Antibody variants against a Bacteroides RelE/StbE family toxin

A binder at this site must accommodate charged, aromatic and aliphatic side chains lying close together on a mostly helical surface bordered by a strand. The target is a RelE/StbE family addiction module toxin from Bacteroides, and the binder is an antibody Fv. All structures, and every gain, loss or absence of effect, are computed rather than measured.

Target sequence: MKLKWLPIATIHADNCYEFLAQKDKKDALSIYRKMTEGAAFLAKNPYGGPLESSLEDQVEVYRSLVVHNYKLIYRVLEETQTVEIAAVWDVRRNPQTLSV

Starting design: VH: QVQLVESGGGVVRPGRSLRLSCAASGFKVSNRNMNWVRQAPGKGLEWVAYINFDDGDTYYRDSVKGRFTISRDDSKNTLYLQMNSLRTEDTAVYYCARMLFLPVSETYQLQTILVWGLGTTVTVSS VL: DIVMTQSPLSLSVTPGEPASISCRSSQSLLNSDGINLLDWYLQKPGHSPQLLIYLADNRFSGVPDRFSGSGSGTEYTLKISRVEAEDVGVYYCMQSLQTSLTFGQGTKLEIK

Modelled complex:
Amino acid sequence: MKLKWLPIATIHADNCYEFLAQKDKKDALSIYRKMTEGAAFLAKNPYGGPLESSLEDQVEVYRSLVVHNYKLIYRVLEETQTVEIAAVWDVRRNPQTLSV
Amino acid sequence: QVQLVESGGGVVRPGRSLRLSCAASGFKVSNRNMNWVRQAPGKGLEWVAYINFDDGDTYYRDSVKGRFTISRDDSKNTLYLQMNSLRTEDTAVYYCARMLFLPVSETYQLQTILVWGLGTTVTVSS
Amino acid sequence: DIVMTQSPLSLSVTPGEPASISCRSSQSLLNSDGINLLDWYLQKPGHSPQLLIYLADNRFSGVPDRFSGSGSGTEYTLKISRVEAEDVGVYYCMQSLQTSLTFGQGTKLEIK
């Protein structure tokens, strides 16, 4: 399927890189590459991530893939054959603050 | 909040030097590829110089090579442009610029400019 | 260096009417992953440039949906479906395939 990052998810990824890089730039780049690989994996395996339980109350069906301490929150849009990355979320945060 | 504020512009005669500063907040300049871009009065945008965040390698447009030096001071979170042997064609507003990181390709870093500074004006005239 | 050529260099548009700006590159801007390394910026009068569209067709956050980008390889287009007064300014395309970033000449958009 095609891979699409929502604008807000690009900001999440950019902020995630900046947060990690303040501690260790090489580690931040490694995790950033794993996010890229994870997104590419989802484009080839759209249902490879489990349903996201913190978003069960949404009309839309959300899935997630864990990459390091982060989730790629995504949807599968069958009509357009698109995997849409909707958020990048730190798994250590309160899941009730996640919004899409 | 990410912000870039340039300073050090002014009016100088040809052959003189100026040093531009770009104070960054909300991010570390050592974590991002950084650029200087200029705009002559009534003209378009023109790339000037680039510093690679990882290896510190520097790159310049041909017309400034050997005269201009891009650098950074990580302890002050500041990007610099040292401009020597200034010419009238160097007259412009100078912007510093920070790139967006987007995980779309592990092989190629995205060089989309996300954040532009406010600009500082350099006038080189006799 | 990659030469970027914009047309037209100036537009005068009645509010509510569409506008279209072309950008052509001297070589393909596709990288090895099939990504078009072409961005669009708007510089409003008296302001620094701002990102509108990245990677040919992605609207940046907060950009109205009346803006759209298209194209691939050497030819790219920015469209505004209905021009509004706040859209006045100079539009630039930029290639980022090479380290030496290059911009188009700019297209000045004005309201009739």
């Amino acid at each position: 399927m095609k891979l699409k990052w929502l604008p807000i998810a690009t900001i999440h990824a950019d902020n995630c890189y900046e947060f990690l890089a303040q501690k260790d730039k090489k580690d931040a780049l490694s995790i950033y590459r794993k996010m890229t690989e994870g997104a590419a994996f989802l484009a080839k395996n759209p249902y490879g991530g489990p349903l996201e339980s913190s978003l069960e109350d949404q009309v839309e069906v959300y899935r997630s893939l864990v990459v390091h301490n982060y989730k790629l929150i995504y949807r599968v849009l069958e009509e357009t054959q698109t995997v849409e990355i909707a958020a990048v979320w730190d798994v250590r945060r309160n899941p009730q603050t996640l919004s899409v | 909040q990410v912000q870039l504020v340039e300073s050090g512009g002014g009016v100088v005669r040809p052959g003189r030097s100026l040093r531009l500063s770009c104070a960054a907040s909300g991010f570390k300049v050592s974590n991002r590829n950084m650029n200087w871009v200029r705009q002559a009065p009534g003209k378009g945008l023109e790339w000037v110089a680039y510093i690679n965040f990882d290896d510190g390698d520097t790159y310049y447009r041909d017309s400034v090579k050997g005269r201009f030096t891009i650098s950074r001071d990580d302890s002050k979170n500041t990007l610099y442009l040292q401009m020597n042997s200034l010419r009238t064609e160097d007259t412009a507003v100078y912007y510093c610029a920070r790139m967006l990181f987007l995980p779309v390709s592990e092989t190629y870093q995205l060089q989309t400019i996300l954040v532009w500074g406010l600009g500082t004006t350099v006038t080189v005239s006799s | 260096d990659i030469v970027m050529t914009q047309s037209p260099l100036s537009l005068s548009v009645t509010p509510g009417e569409p506008a279209s700006i072309s950008c052509r590159s001297s070589q393909s801007l596709l990288n090895s992953d099939g990504i078009n390394l072409l961005d669009w910026y708007l510089q409003k009068p008296g302001h620094s440039p701002q990102l509108l569209i990245y990677l040919a067709d992605n609207r940046f956050s907060g950009v109205p949906d009346r803006f759209s980008g298209s194209g691939s390889g050497t030819e790219y287009t920015l469209k505004i479906s209905r021009v509004e007064a706040e859209d006045v300014g100079v539009y630039y395309c930029m290639q980022s395939l090479q380290t030496s970033l290059t911009f188009g000449q700019g297209t000045k958009l004005e309201i009739k």

The prefixes H: and L: mark the binder's heavy and light chains; unprefixed residues belong to the target. Numbering is sequential along each chain. Each mutant is made from, and compared with, the best design so far, called the working design.

H:Val104Ala, in CDR-H3, is expected to leave affinity about unchanged. Valine only grazes Trp5 and Thr36, and alanine makes no lasting contact, which suggests that the extra methyl groups contribute little. Valine stays.

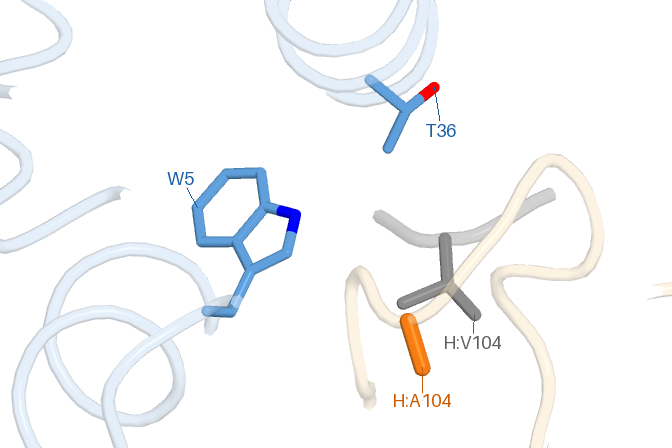
H:Val104Ala near Trp5 and Thr36, with the old side chain gray, the new one orange and target residues blue. Only one of the repeated predictions is pictured each time, with dashes for its possible hydrogen bonds; the text follows the consensus of the predictions, so the two can differ.

With H:Asn31Met, in CDR-H1, the modelled interaction holds steady. Methionine gives up a hydrogen bond to Glu18 but extends packing from Ala21 to Tyr17, Lys25 and Leu29, while H:Ser30 and H:Phe53 lose backbone hydrogen bonds to Lys25. Nonpolar gains may offset polar losses, and asparagine is retained.

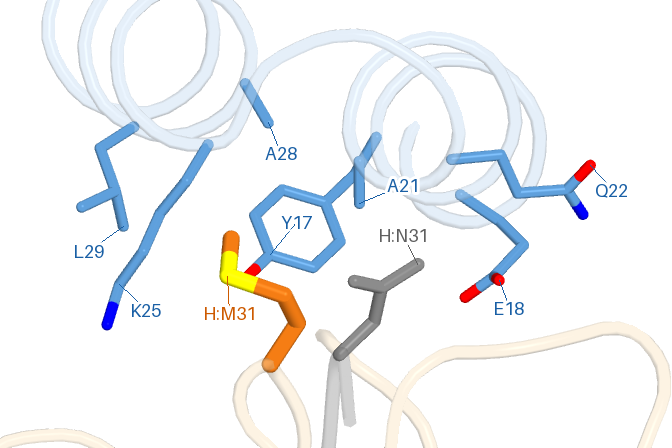
H:Asn31Met among Tyr17, Glu18, Ala21, Lys25 and Leu29.

H:Asp54Gly, in CDR-H2, is expected to reduce affinity and is dropped. Aspartate makes only marginal contact with Lys25, and the mutant cannot be placed reliably on the target. Lost charge attraction or a looser loop are therefore only tentative explanations.

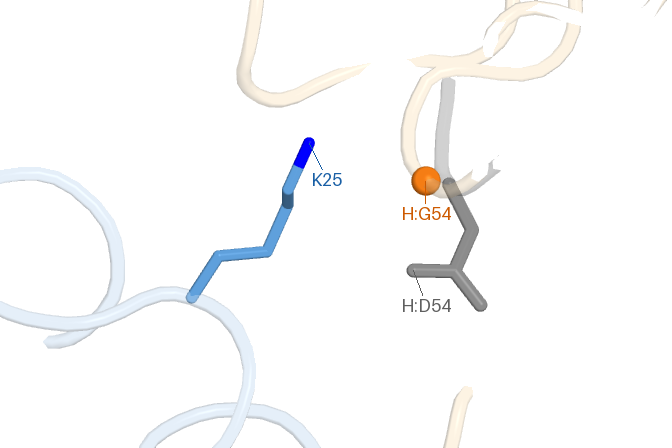
H:Asp54Gly near Lys25, overlaid on the earlier design's pose.

The CDR-H3 mutant H:Tyr108Glu is expected to be a much stronger binder and becomes the working design. Neither side chain touches the target consistently. Elsewhere, H:Pro103 gains a backbone hydrogen bond to Trp5 and contact with Thr10, while H:Glu106 trades its proximity to the like-charged Glu37 for packing against Ala40. The benefit appears indirect, perhaps through a better-seated loop.

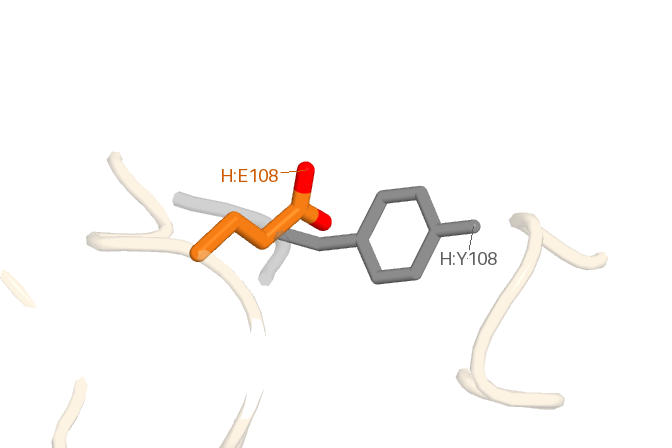
H:Tyr108Glu, with no target residue close enough to draw.

With H:Arg32Gln, in CDR-H1, the modelled interaction gets weaker. Arginine forms salt bridges with Asp14 and Glu18 and lies against Tyr17, whereas glutamine offers only a hydrogen bond to Glu18. A neutral amide seems a poor substitute for a cation spanning carboxylates one helical turn apart, and arginine stays.

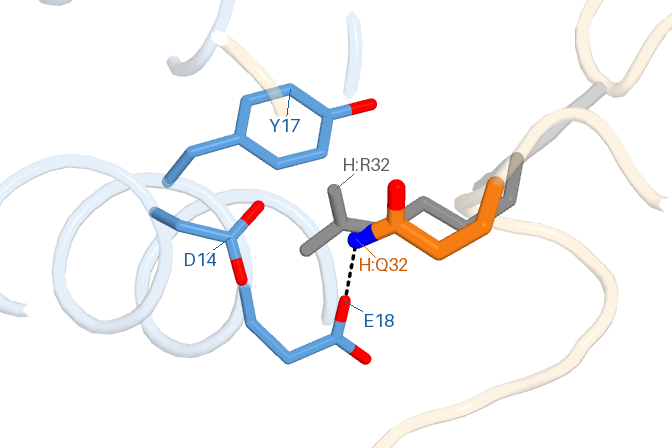
H:Arg32Gln beside Asp14, Tyr17 and Glu18.

H:Arg98Leu, at the base of CDR-H3, is expected to reduce affinity sharply and is set aside. Leucine cannot reproduce arginine's salt bridge with Asp14. That loss is a plausible cause, although no dependable model of the mutant complex emerges.

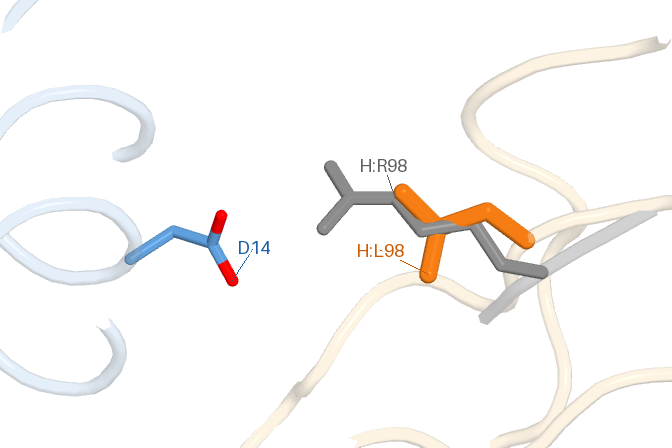
H:Arg98Leu near Asp14, overlaid on the earlier design's pose.

The CDR-H3 mutant H:Pro103Phe is expected to be a weaker binder and is not kept. Proline nestles among Trp5, Thr10, Ala13 and Tyr32 and makes a backbone hydrogen bond to Trp5. Phenylalanine retains only the Tyr32 contact, suggesting that proline's compact ring and restricted backbone matter more than added hydrophobic surface.

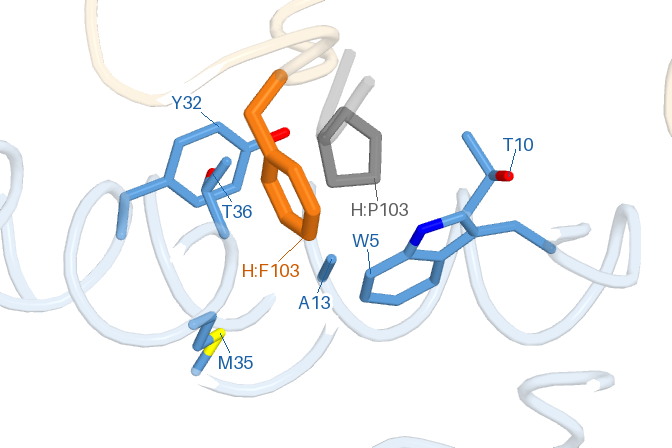
H:Pro103Phe among Trp5, Thr10, Ala13 and Tyr32.

With H:Pro103Trp, the modelled interaction gets much weaker. Tryptophan likewise keeps only the Tyr32 contact, and neighboring H:Leu102 loses its backbone hydrogen bond to Tyr32 while gaining contact with Thr10. The larger ring probably disturbs the loop further, and proline remains.

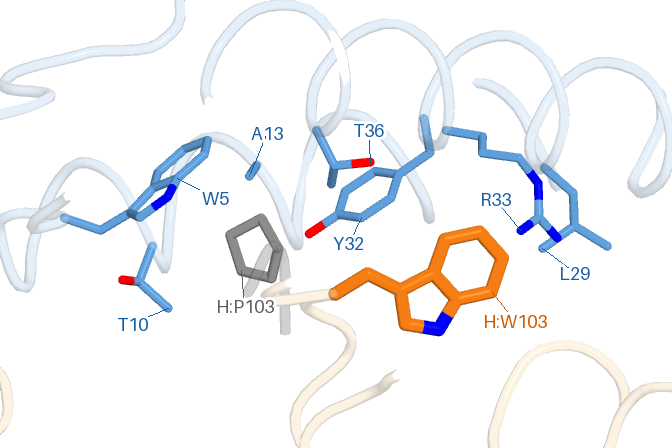
H:Pro103Trp among Trp5, Thr10, Ala13 and Tyr32.

H:Phe27Ser + H:Ser30Thr + L:Arg59Ile, spanning CDR-H1 and CDR-L2, is expected to have little effect on affinity. H:Ser27 replaces packing against Glu18 with a hydrogen bond, H:Thr30 preserves the backbone bond to Lys25, and L:Ile59 skims Pro7 as arginine does. Elsewhere, H:Arg98 gains a salt bridge with Glu18, but some packing against Tyr17 and Leu29 disappears. The individual effects cannot be separated, and the set is not adopted.

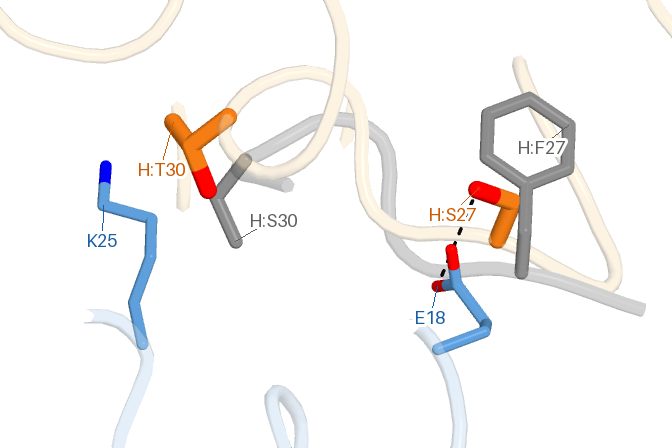
H:Phe27Ser + H:Ser30Thr beside Glu18 and Lys25.

H:Ser105Met, in CDR-H3, is expected to reduce affinity greatly and is discarded. Both side chains merely brush Thr36, but the mutant loses the H:Pro103 backbone bond to Trp5 and loop contacts with Ala40 and Leu29. The longer side chain may shift the loop without adding useful contact of its own.

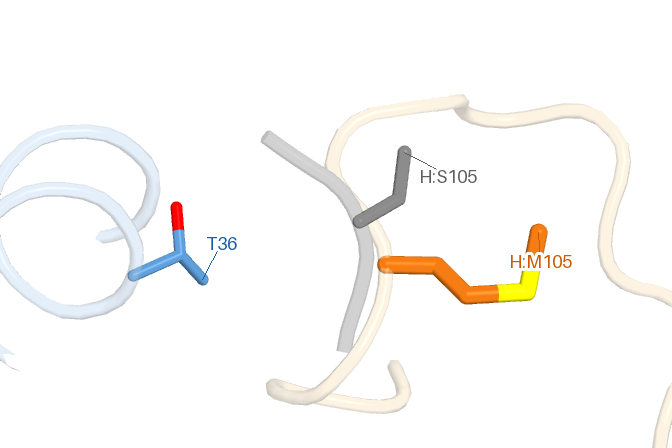
H:Ser105Met near Thr36.

For H:Phe53Tyr, in CDR-H2, predicted affinity is about the same. Tyrosine keeps the backbone bond to Lys25 and the contact with Leu29. Packing against Lys25 is lost, as are the H:Phe101 contact with Leu29 and the H:Leu102 bond to Tyr32, without evident cost. Phenylalanine stays.

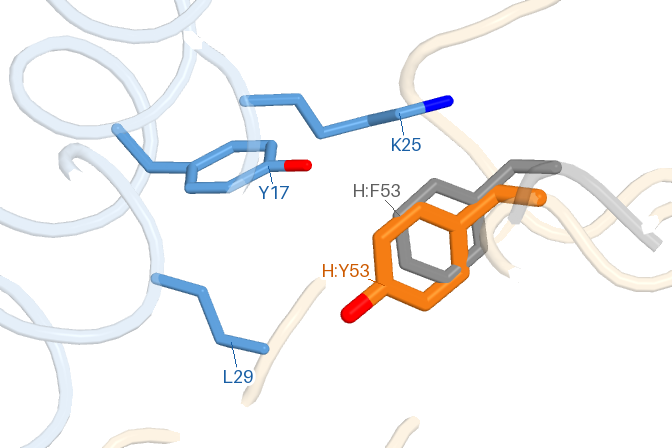
H:Phe53Tyr beside Tyr17, Lys25 and Leu29.

H:Leu114Asp, near the end of CDR-H3, is expected to enhance affinity and enters the working design. Neither residue has a persistent target contact. H:Gln109 gains packing against Tyr32 while H:Pro103 loses it against Ala13. An effect on loop shape is possible, but these contacts do not explain the gain.

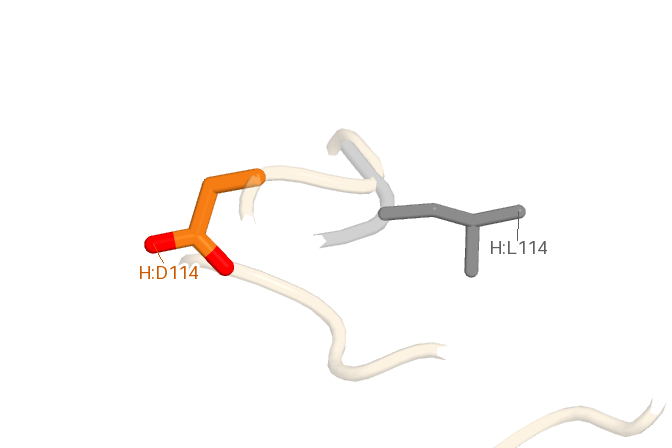
H:Leu114Asp, with no target residue within drawing range.

With H:Asn33Asp + H:Val104Ala + H:Glu106Pro, the modelled interaction gets stronger, and all three mutations are carried forward. In CDR-H1, H:Asp33 lacks stable target contact, like the asparagine before it. H:Ala104 lightly touches Leu3 and Trp5, H:Pro106 maintains packing against Ala40, and H:Pro103 loses contact with Tyr32. The new proline might stiffen CDR-H3 while removing a negative charge near Glu37, but no single mutation can be credited.

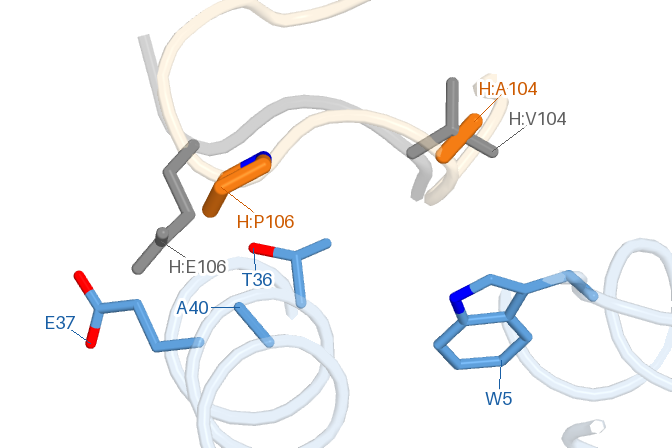
H:Val104Ala + H:Glu106Pro near Trp5, Thr36, Glu37 and Ala40.

H:Lys28Ile, in CDR-H1, is expected to be neutral for affinity and is not retained. The backbone hydrogen bond to Glu18 survives, and isoleucine adds contact with Gln22, while H:Asn31 loses its bond to Glu18. These changes may cancel.

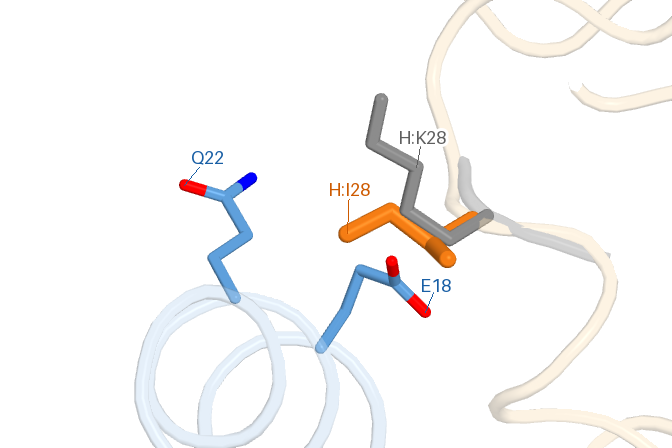
H:Lys28Ile beside Glu18 and Gln22.

H:Ser30Asn, in the same loop, leaves the modelled interaction essentially unchanged. Serine, threonine and asparagine all support the backbone bond to Lys25, so the choice among these small polar residues seems unimportant. Serine stays.

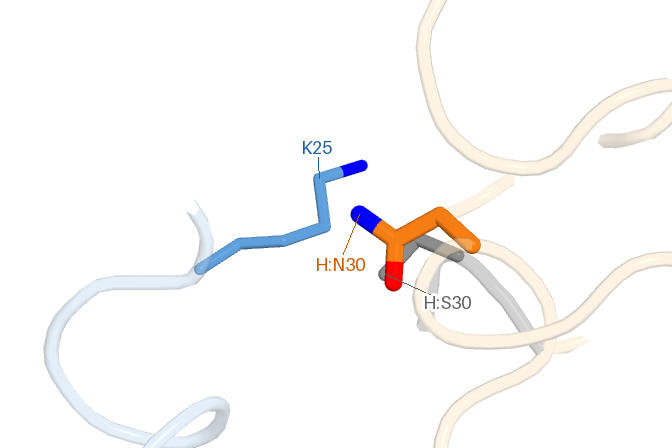
H:Ser30Asn beside Lys25.

The mutant H:Ser105Gln is expected to be a weaker binder and is dropped. Glutamine exchanges a glancing contact with Thr36 for equally faint ones with Leu3 and Ala40. H:Leu100 loses packing against Ile11, although other binder residues gain contacts with Leu29 and Thr10. As with methionine, a longer side chain here appears to rearrange the interface unfavorably.

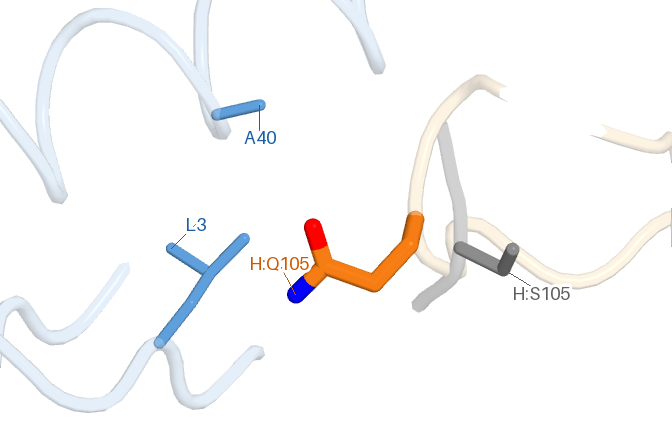
H:Ser105Gln near Leu3 and Ala40.

H:Pro103Phe + H:Ala104Val + H:Gln109Pro, all in CDR-H3, is expected to reduce affinity greatly and is rejected. Here phenylalanine keeps the backbone bond to Trp5 and, though losing Thr10, contacts Trp5, Ala13, Asp14, Tyr32 and Met35. H:Val104 remains peripheral, and H:Pro109 still meets Tyr32. This broader contact does not explain the decline. The result agrees with the earlier replacements of H:Pro103, but the other mutations may contribute.

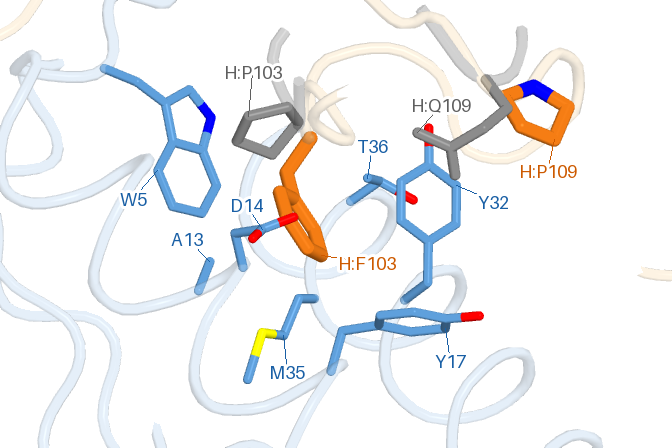
H:Pro103Phe + H:Gln109Pro among Trp5, Ala13, Asp14, Tyr32 and Met35.

With H:Arg32Asn, the modelled interaction gets much weaker, so arginine is kept. The mutant's placement on the target is uncertain. Asparagine is neutral like glutamine and shorter still, so it presumably cannot replace the salt bridges to Asp14 and Glu18 or the packing against Tyr17.

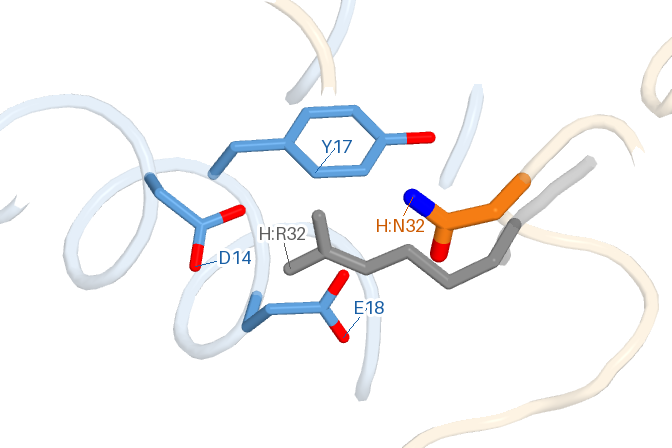
H:Arg32Asn near Asp14, Tyr17 and Glu18, overlaid on the earlier design's pose.

The best design overall carries H:Asn33Asp + H:Val104Ala + H:Glu106Pro + H:Tyr108Glu + H:Leu114Asp. It is expected to be a much stronger binder than the starting design, and its interface is predicted with confidence.

Final design: VH: QVQLVESGGGVVRPGRSLRLSCAASGFKVSNRDMNWVRQAPGKGLEWVAYINFDDGDTYYRDSVKGRFTISRDDSKNTLYLQMNSLRTEDTAVYYCARMLFLPASPTEQLQTIDVWGLGTTVTVSS VL: DIVMTQSPLSLSVTPGEPASISCRSSQSLLNSDGINLLDWYLQKPGHSPQLLIYLADNRFSGVPDRFSGSGSGTEYTLKISRVEAEDVGVYYCMQSLQTSLTFGQGTKLEIK

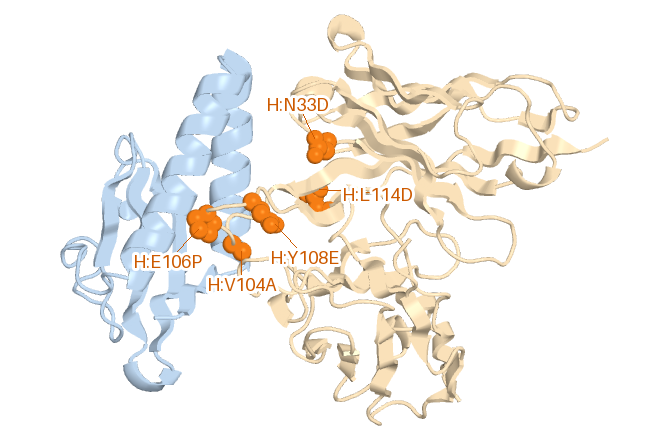
The whole final complex, with the target pale blue, the binder pale orange and side chains that differ from the start shown as orange spheres.

The predictions favor long, positively charged side chains facing Asp14 and Glu18. H:Arg32 bridges both, and H:Arg98 is strongly preferred to leucine, although its salt bridge is not among the final contacts. They also favor compact H:Pro103 against Trp5 and Thr10, with small H:Ser105 nearby. Around these positions, aromatic H:Phe101 covers Tyr17 and Tyr32, H:Phe53 meets Leu29, and CDR-H1 makes backbone hydrogen bonds through positions H:28, H:30 and H:31, which tolerate the substitutions tried.

The predicted gains come from positions with little or no direct contact: acidic residues at H:108 and H:114, and the combination of H:Asp33, H:Ala104 and H:Pro106. The changes to avoid, according to the models, are neutral replacements for H:Arg32 or H:Arg98, aromatic bulk at H:103, long side chains at H:105 and glycine in place of H:Asp54.